# Nanobody substitutions against a Roseomonas TonB C-terminal domain-containing protein

Target, a TonB C-terminal domain-containing protein from Roseomonas: MRRHALALLALLPFLPPAARAQDVPRDPSAQLIDTLIHHIAPCRGDVPVPPDAVLEFEVQVDAAGRVLAVRPAYRRPPMRQELRPLYEDLRRALFDPRCGPLPLSRPQILLLNRSILVFYGSALRRS

Starting nanobody, numbered sequentially along the chain: QVQLVESGGGLVQPGRSLRLSCAASGYDIDFYLMAWYRQAPGKQRELVASITPFGSTNYADSVKGRFTISRDNGKNTVYLQMNSLKPEDTAVYYCNVGGSDYWGQGTQVTVSS

A model of the two together, with the target as the first chain:
Amino acid sequence: MRRHALALLALLPFLPPAARAQDVPRDPSAQLIDTLIHHIAPCRGDVPVPPDAVLEFEVQVDAAGRVLAVRPAYRRPPMRQELRPLYEDLRRALFDPRCGPLPLSRPQILLLNRSILVFYGSALRRS
Amino acid sequence: QVQLVESGGGLVQPGRSLRLSCAASGYDIDFYLMAWYRQAPGKQRELVASITPFGSTNYADSVKGRFTISRDNGKNTVYLQMNSLKPEDTAVYYCNVGGSDYWGQGTQVTVSS
């Protein structure tokens, strides 16, 4: 389906919080994930976030950052059943008009539309 | 492989109703925002209504209160209930998957006295 090289975006629990006076260059995928997590937090439900959760999404947006699609990024195996409520909560939050459009720059929109996003439970619990 | 088939159009008098259907194949619409657009002769295609997988809807101002978009994920189908039709609603109506390049052939709606 995708022709571009698969960009697996990962936020490991022990990645340094690289908050410096100059955050350029920095990992654009880490910035994208952080932006999404913080922006959708008000639209999230009260759903358990297992600390070991790893969720892989494909998210597509239009040029204004409005969400057009949210799919699990399957490469096998299927999503663990205990993660389905968290997946649906995140998907609902992404589609929620109260949190749209996503506040993404044009480079972030291009990256998002060709990438698999990886959300870690540890990052979601800190938001 | 991806197909969208619109149906339910026709010629009707003003004030009548029509129900459009869009049957999708090759996609699971539960993943996608779905939309109806229309294009009148000589005009650009315009958004009429959209619906998220969770039921949040958006409508063009010209159709609010008269048109209702709905979805049935089990049938992989999206509907547009069009009430109180006006001559200005005359157009070819298209179903679209999440702003993609995938469009059906459209279904003609003509409202004429």
């Amino acid at each position: 389906m995708r022709r571009h090289a698969l960009a697996l975006l990962a936020l490991l629990p022990f990645l340094p919080p690289a908050a410096r006076a100059q955050d350029v260059p920095r990992d654009p995928s880490a910035q994208l994930i952080d932006t999404l997590i913080h922006h959708i937090a008000p639209c999230r439900g009260d759903v358990p976030v297992p600390p070991d959760a790893v969720l892989e999404f494909e998210v597509q947006v239009d040029a204004a950052g409005r969400v057009l699609a949210v799919r699990p990024a399957y490469r096998r195996p299927p999503m663990r059943q205990e993660l389905r409520p968290l997946y649906e909560d995140l998907r609902r939050a992404l589609f929620d008009p109260r949190c749209g459009p996503l506040p993404l720059s044009r480079p972030q929109i291009l990256l998002l539309n060709r990438s698999i996003l990886v959300f870690y439970g540890s990052a979601l619990r800190r938001s | 492989q991806v197909q969208l088939v619109e149906s339910g159009g026709g010629l009707v008098q003003p004030g009548r109703s029509l129900r459009l259907s869009c049957a999708a194949s090759g996609y699971d619409i539960d993943f996608y925002l779905m939309a109806w657009y229309r294009q009148a002769p000589g005009k650009q295609r315009e958004l009429v209504a959209s619906i998220t997988p969770f039921g949040s809807t958006n409508y063009a101002d010209s159709v609010k209160g008269r048109f209702t978009i709905s979805r049935d994920n089990g049938k992989n189908t999206v509907y547009l209930q069009m009430n109180s039709l006006k001559p200005e609603d005359t157009a070819v109506y298209y179903c679209n998957v999440g702003g993609s390049d995938y469009w059906g052939q459209g279904t003609q709606v003509t409202v004429s006295s």

All structures and binding effects here are computational predictions, not experimental measurements.

## Candidate 1

Problem: How does the starting nanobody respond to D to F at position 30 (CDR1) and P to G at position 53 (CDR2)?

Solution: It ranks lower, with no reliable pose. In the baseline, D30 forms a salt bridge and backbone hydrogen bond with target R91, while P53 rests against target F95. Losing either the charge or proline's rigidity could be responsible.

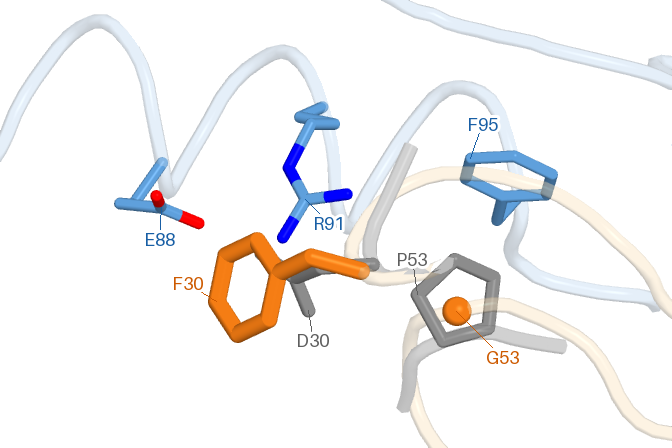
D to F at position 30 and P to G at position 53, overlaid on the baseline pose near target E88, R91 and F95, with old side chains gray, new ones orange and target residues blue. The close-ups each come from a single predicted structure, whose polar contacts are dashed; only those that persist from model to model count as bonds in the text.

## Candidate 2

Problem: What follows from D to Y at position 30 and F to Y at position 54 (CDR2)?

Solution: A predicted loss, without a dependable pose. Tyrosine cannot replace D30's salt bridge, and it adds a hydroxyl where F54 packs against target R91, R92 and F95. The two effects cannot be separated.

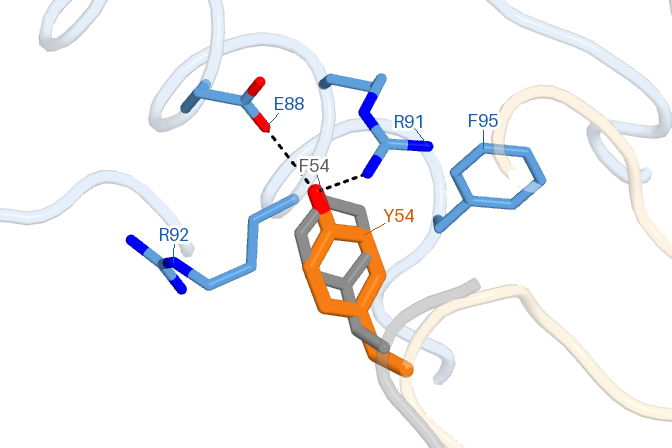
F to Y at position 54, with target E88, R91, R92 and F95.

## Candidate 3

Problem: What does F to H at position 31 (CDR1) do?

Solution: The ranking is essentially unchanged, so the baseline stays. Histidine keeps the backbone-to-backbone hydrogen bond with target V70 and the packing on target R71. Phenylalanine's additional contact with target P72 seems dispensable.

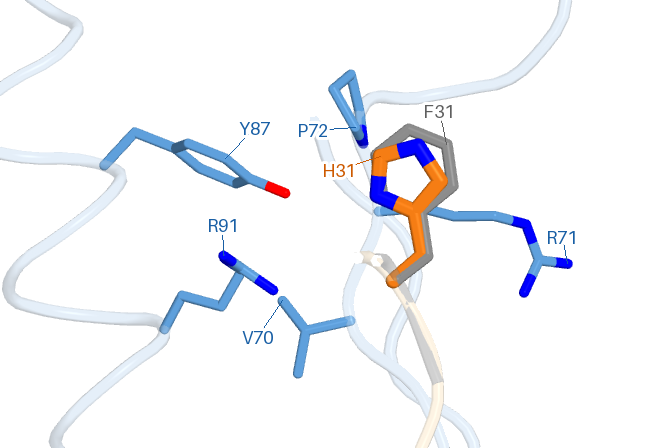
F to H at position 31, with target V70, R71 and P72.

## Candidate 4

Problem: How do F to D at position 31 and F to Q at position 54 fare?

Solution: The candidate ranks lower, and its placement is uncertain. Both rings give way to smaller polar groups, which probably cover the target's R71 and F95 patches less well.

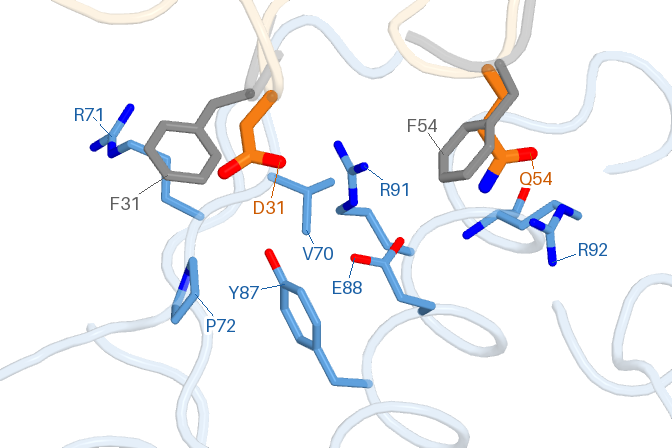
F to D at position 31 and F to Q at position 54, overlaid on the baseline pose near target R71, P72, R91 and R92.

## Candidate 5

Problem: What happens with F to L at position 31 and P to S at position 53?

Solution: The candidate ranks about level and is not kept. It adopts a different pose, in which neither new residue holds a steady target contact. The tie therefore says little about their fit at the original site.

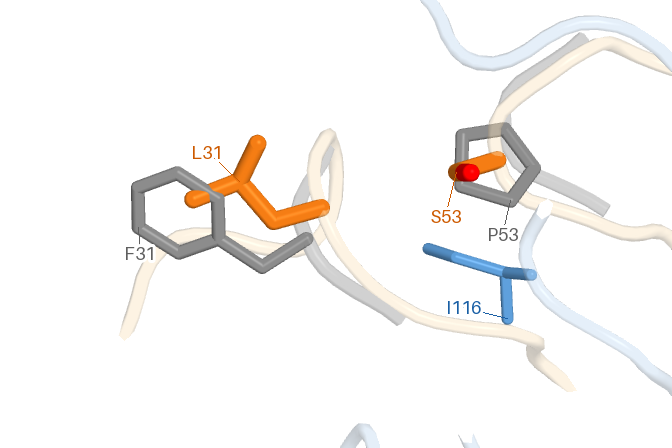
F to L at position 31 and P to S at position 53, with the old binder overlaid on the new pose and target I116 drawn.

## Candidate 6

Problem: What is the effect of F to D at position 54?

Solution: This is a predicted loss, and no convincing pose emerges. Despite the target's nearby R91 and R92, a negative charge apparently cannot replace a ring lying against those arginines and F95.

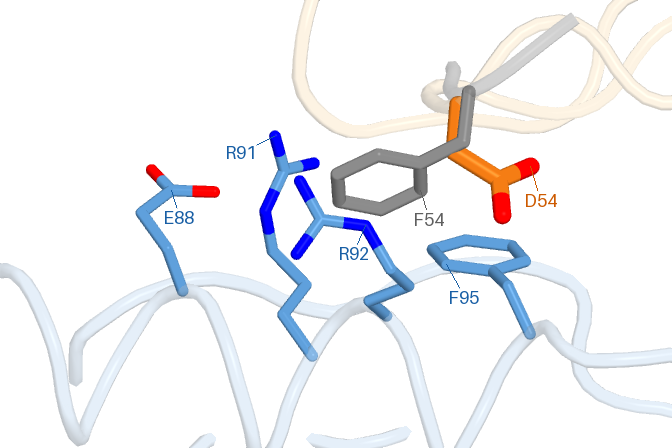
F to D at position 54, overlaid on the baseline pose near target R91, R92 and F95.

## Candidate 7

Problem: What comes of F to H at position 31 with S to N at position 100 (CDR3)?

Solution: The pair ranks higher and becomes the baseline. H31 again bonds to target V70 and packs on target R71. Since histidine alone was neutral, N100 or the combination probably matters. Neither serine nor asparagine touches the target steadily, so contacts leave the gain unexplained.

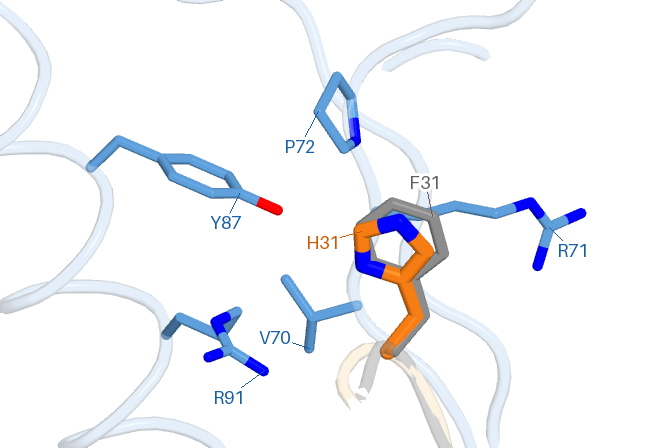
F to H at position 31, with target V70, R71 and P72.

## Candidate 8

Problem: How does G to N at position 98 (CDR3) compare with this baseline?

Solution: It ranks lower. Glycine only grazes target L68, whereas asparagine packs against it. The added contact may put a polar amide against a hydrophobic surface, or strain a backbone suited to glycine.

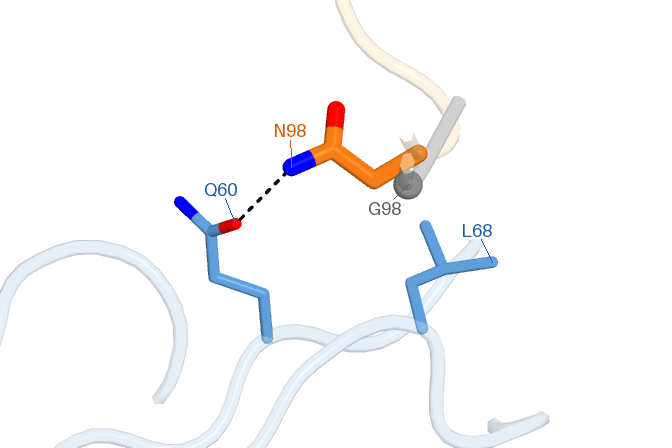
G to N at position 98, with target Q60 and L68.

## Candidate 9

Problem: What about F to L at position 54?

Solution: The predicted loss is large, leaving no reliable pose. Leucine is hydrophobic but lacks the flat aromatic face that phenylalanine presents to target R91, R92 and F95. Hydrophobicity alone appears insufficient.

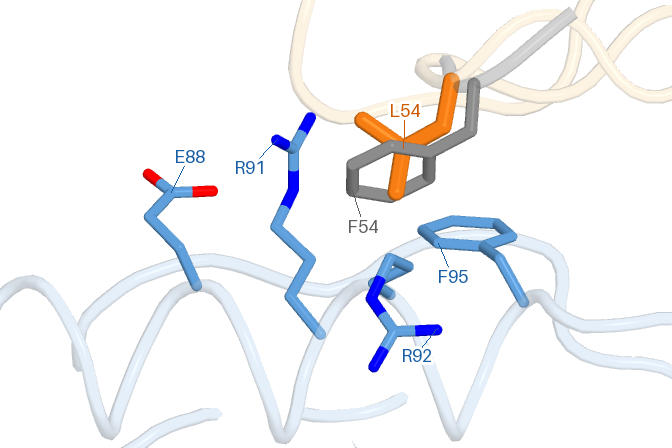
F to L at position 54, with target R91, R92 and F95.

## Candidate 10

Problem: Where do H to D at position 31 and S to R at position 56 (CDR2) leave the design?

Solution: It ranks far lower and cannot be placed with confidence. Aspartate removes the ring on target R71. Arginine replaces a small residue touching target P97 and brings positive charge toward an arginine-rich surface. Either could hurt.

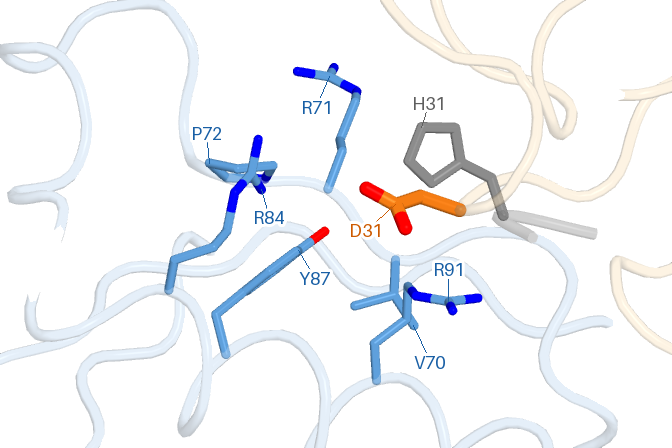
H to D at position 31, with target V70, R71 and P72.

## Candidate 11

Problem: What does S to W at position 56 do?

Solution: A predicted gain makes this the new baseline. Serine reaches only target P97, while tryptophan spreads across target R92, F95, D96 and P97. Its broad indole ring plausibly buries surface that serine leaves exposed.

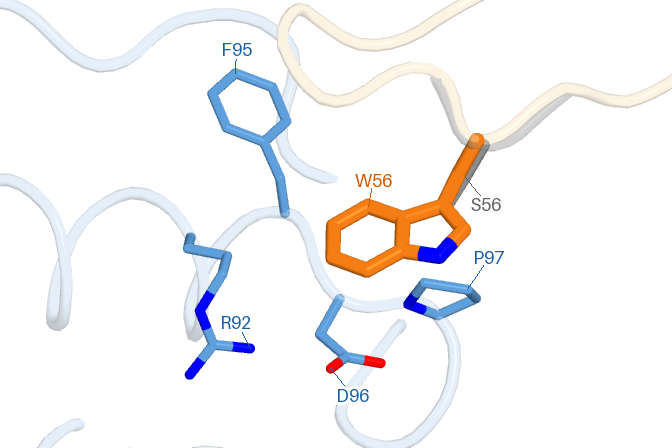
S to W at position 56, with target R92, F95, D96 and P97.

## Candidate 12

Problem: How does Y to L at position 32 (CDR1) fare?

Solution: It ranks far lower, with no trustworthy pose. In the current baseline, Y32 packs on target A69 and hydrogen-bonds to target R71. Leucine's side chain offers that arginine no polar partner, a likely cause.

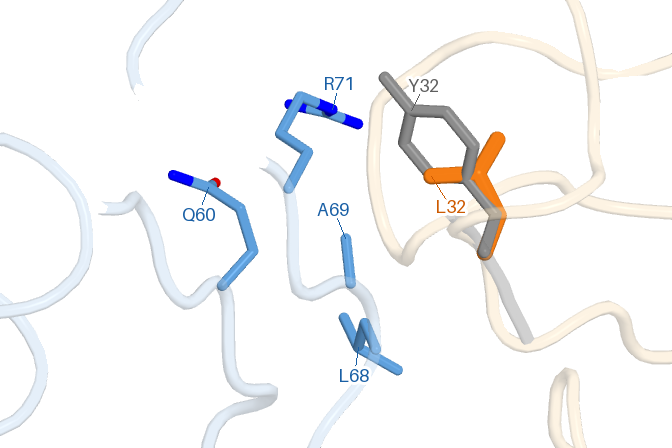
Y to L at position 32, with target A69 and R71.

## Candidate 13

Problem: What results from Y to R at position 32 and G to I at position 98?

Solution: A large predicted loss, again without a dependable pose. Arginine may repel target R71, tyrosine's hydrogen-bond partner, and isoleucine may crowd target L68, which glycine just brushes. Their shares are unknown.

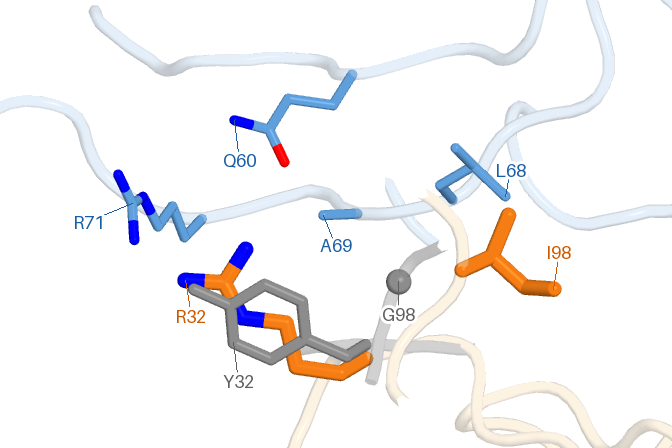
Y to R at position 32 and G to I at position 98, overlaid on the baseline pose near target L68, A69 and R71.

## Candidate 14

Problem: How do H to Y at position 31 and W to V at position 56 compare?

Solution: Together they rank lower. Y31 keeps histidine's contacts and adds target P72, but V56 retains only target P97 from tryptophan's patch. The shrunken patch is a plausible cause, though neither substitution is tested alone.

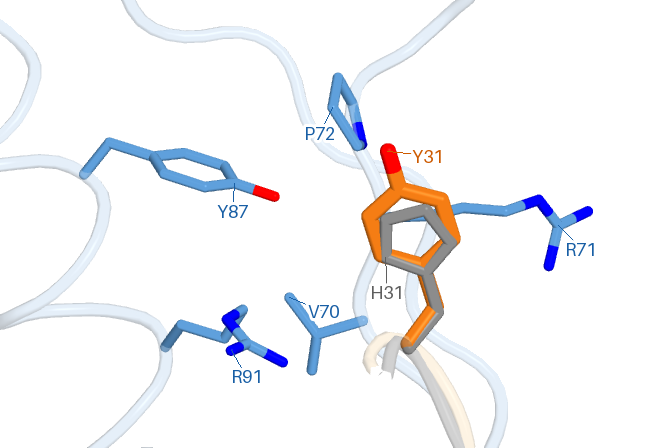
H to Y at position 31, with target V70, R71 and P72.

## Candidate 15

Problem: What is the effect of L to N at position 33 (CDR1)?

Solution: The candidate ranks lower. Both residues pack on target L68 and pair with its backbone, so the contacts alone do not explain this. A polar amide probably suits that nonpolar neighbor less than leucine does.

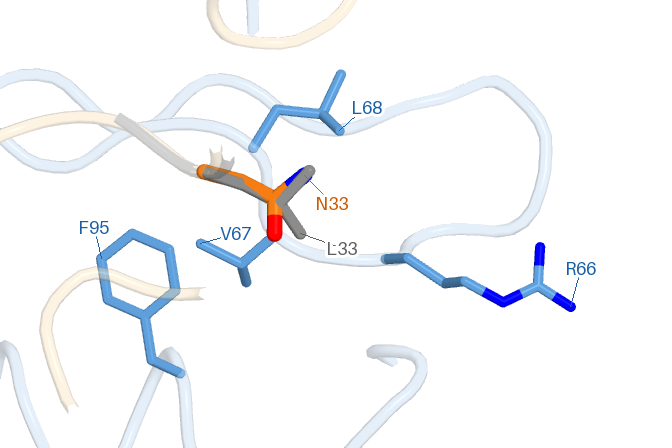
L to N at position 33, with target V67, L68 and F95.

## Candidate 16

Problem: What happens with Y to D at position 32 and N to D at position 58 (CDR2)?

Solution: This candidate ranks higher and is carried forward. D32 trades tyrosine's packing on target A69 and hydrogen bond to target R71 for a salt bridge with R71. N58 grazes target R66, while D58 makes no lasting contact. Both add negative charge toward a basic surface, so neither earns sole credit.

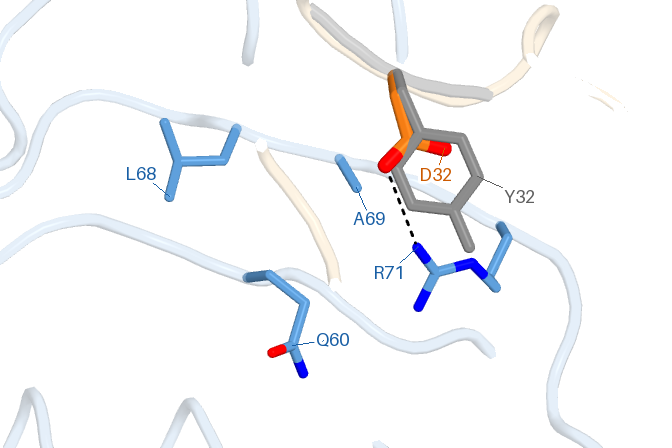
Y to D at position 32, with target A69 and R71.

## The final design

Candidate 16 is the best overall: QVQLVESGGGLVQPGRSLRLSCAASGYDIDHDLMAWYRQAPGKQRELVASITPFGWTDYADSVKGRFTISRDNGKNTVYLQMNSLKPEDTAVYYCNVGGNDYWGQGTQVTVSS

It carries H31, D32, W56, D58 and N100 and ranks far higher than the start, with moderate confidence in its predicted interface.

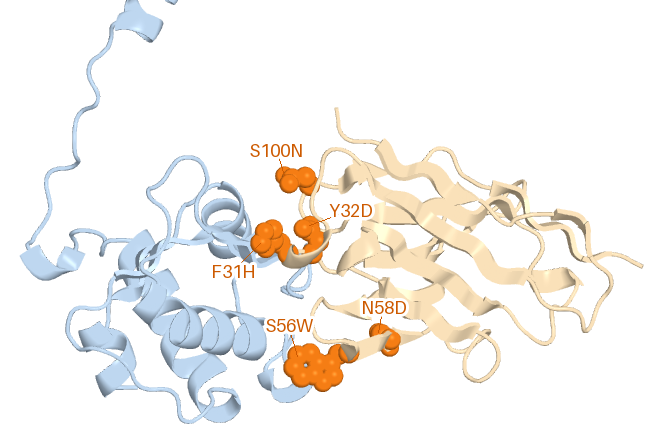
The final complex, with the target pale blue, the binder pale orange and side chains that differ from the start as orange spheres.

## What this target wants from a binder

The predictions favor two contact patches. In the first, binder positions 31 and 33 form backbone hydrogen bonds with target V70 and L68 along a strand. A ring suits position 31, and leucine suits 33. Position 32 appears to need a partner for target R71, either tyrosine or the aspartate of the best design, in which binder Y27 also hydrogen-bonds to R71.

The second patch centers on target F95 and its helix. Binder T52 and P53 pack there, while the predictions favor phenylalanine at 54 and tryptophan at 56 for broad aromatic coverage. Binder D30 retains its backbone hydrogen bond to target R91, though its salt bridge is absent from the final model.

Single substitutions argue against leucine at 32, asparagine at 33 or 98, and leucine or aspartate at 54. Paired substitutions cast less certain doubt on aromatics at 30, aspartate at 31 and arginine at 32 or 56. Negative charge seems useful where it can pair with a target arginine, but a poor replacement for a well-packed ring at 54.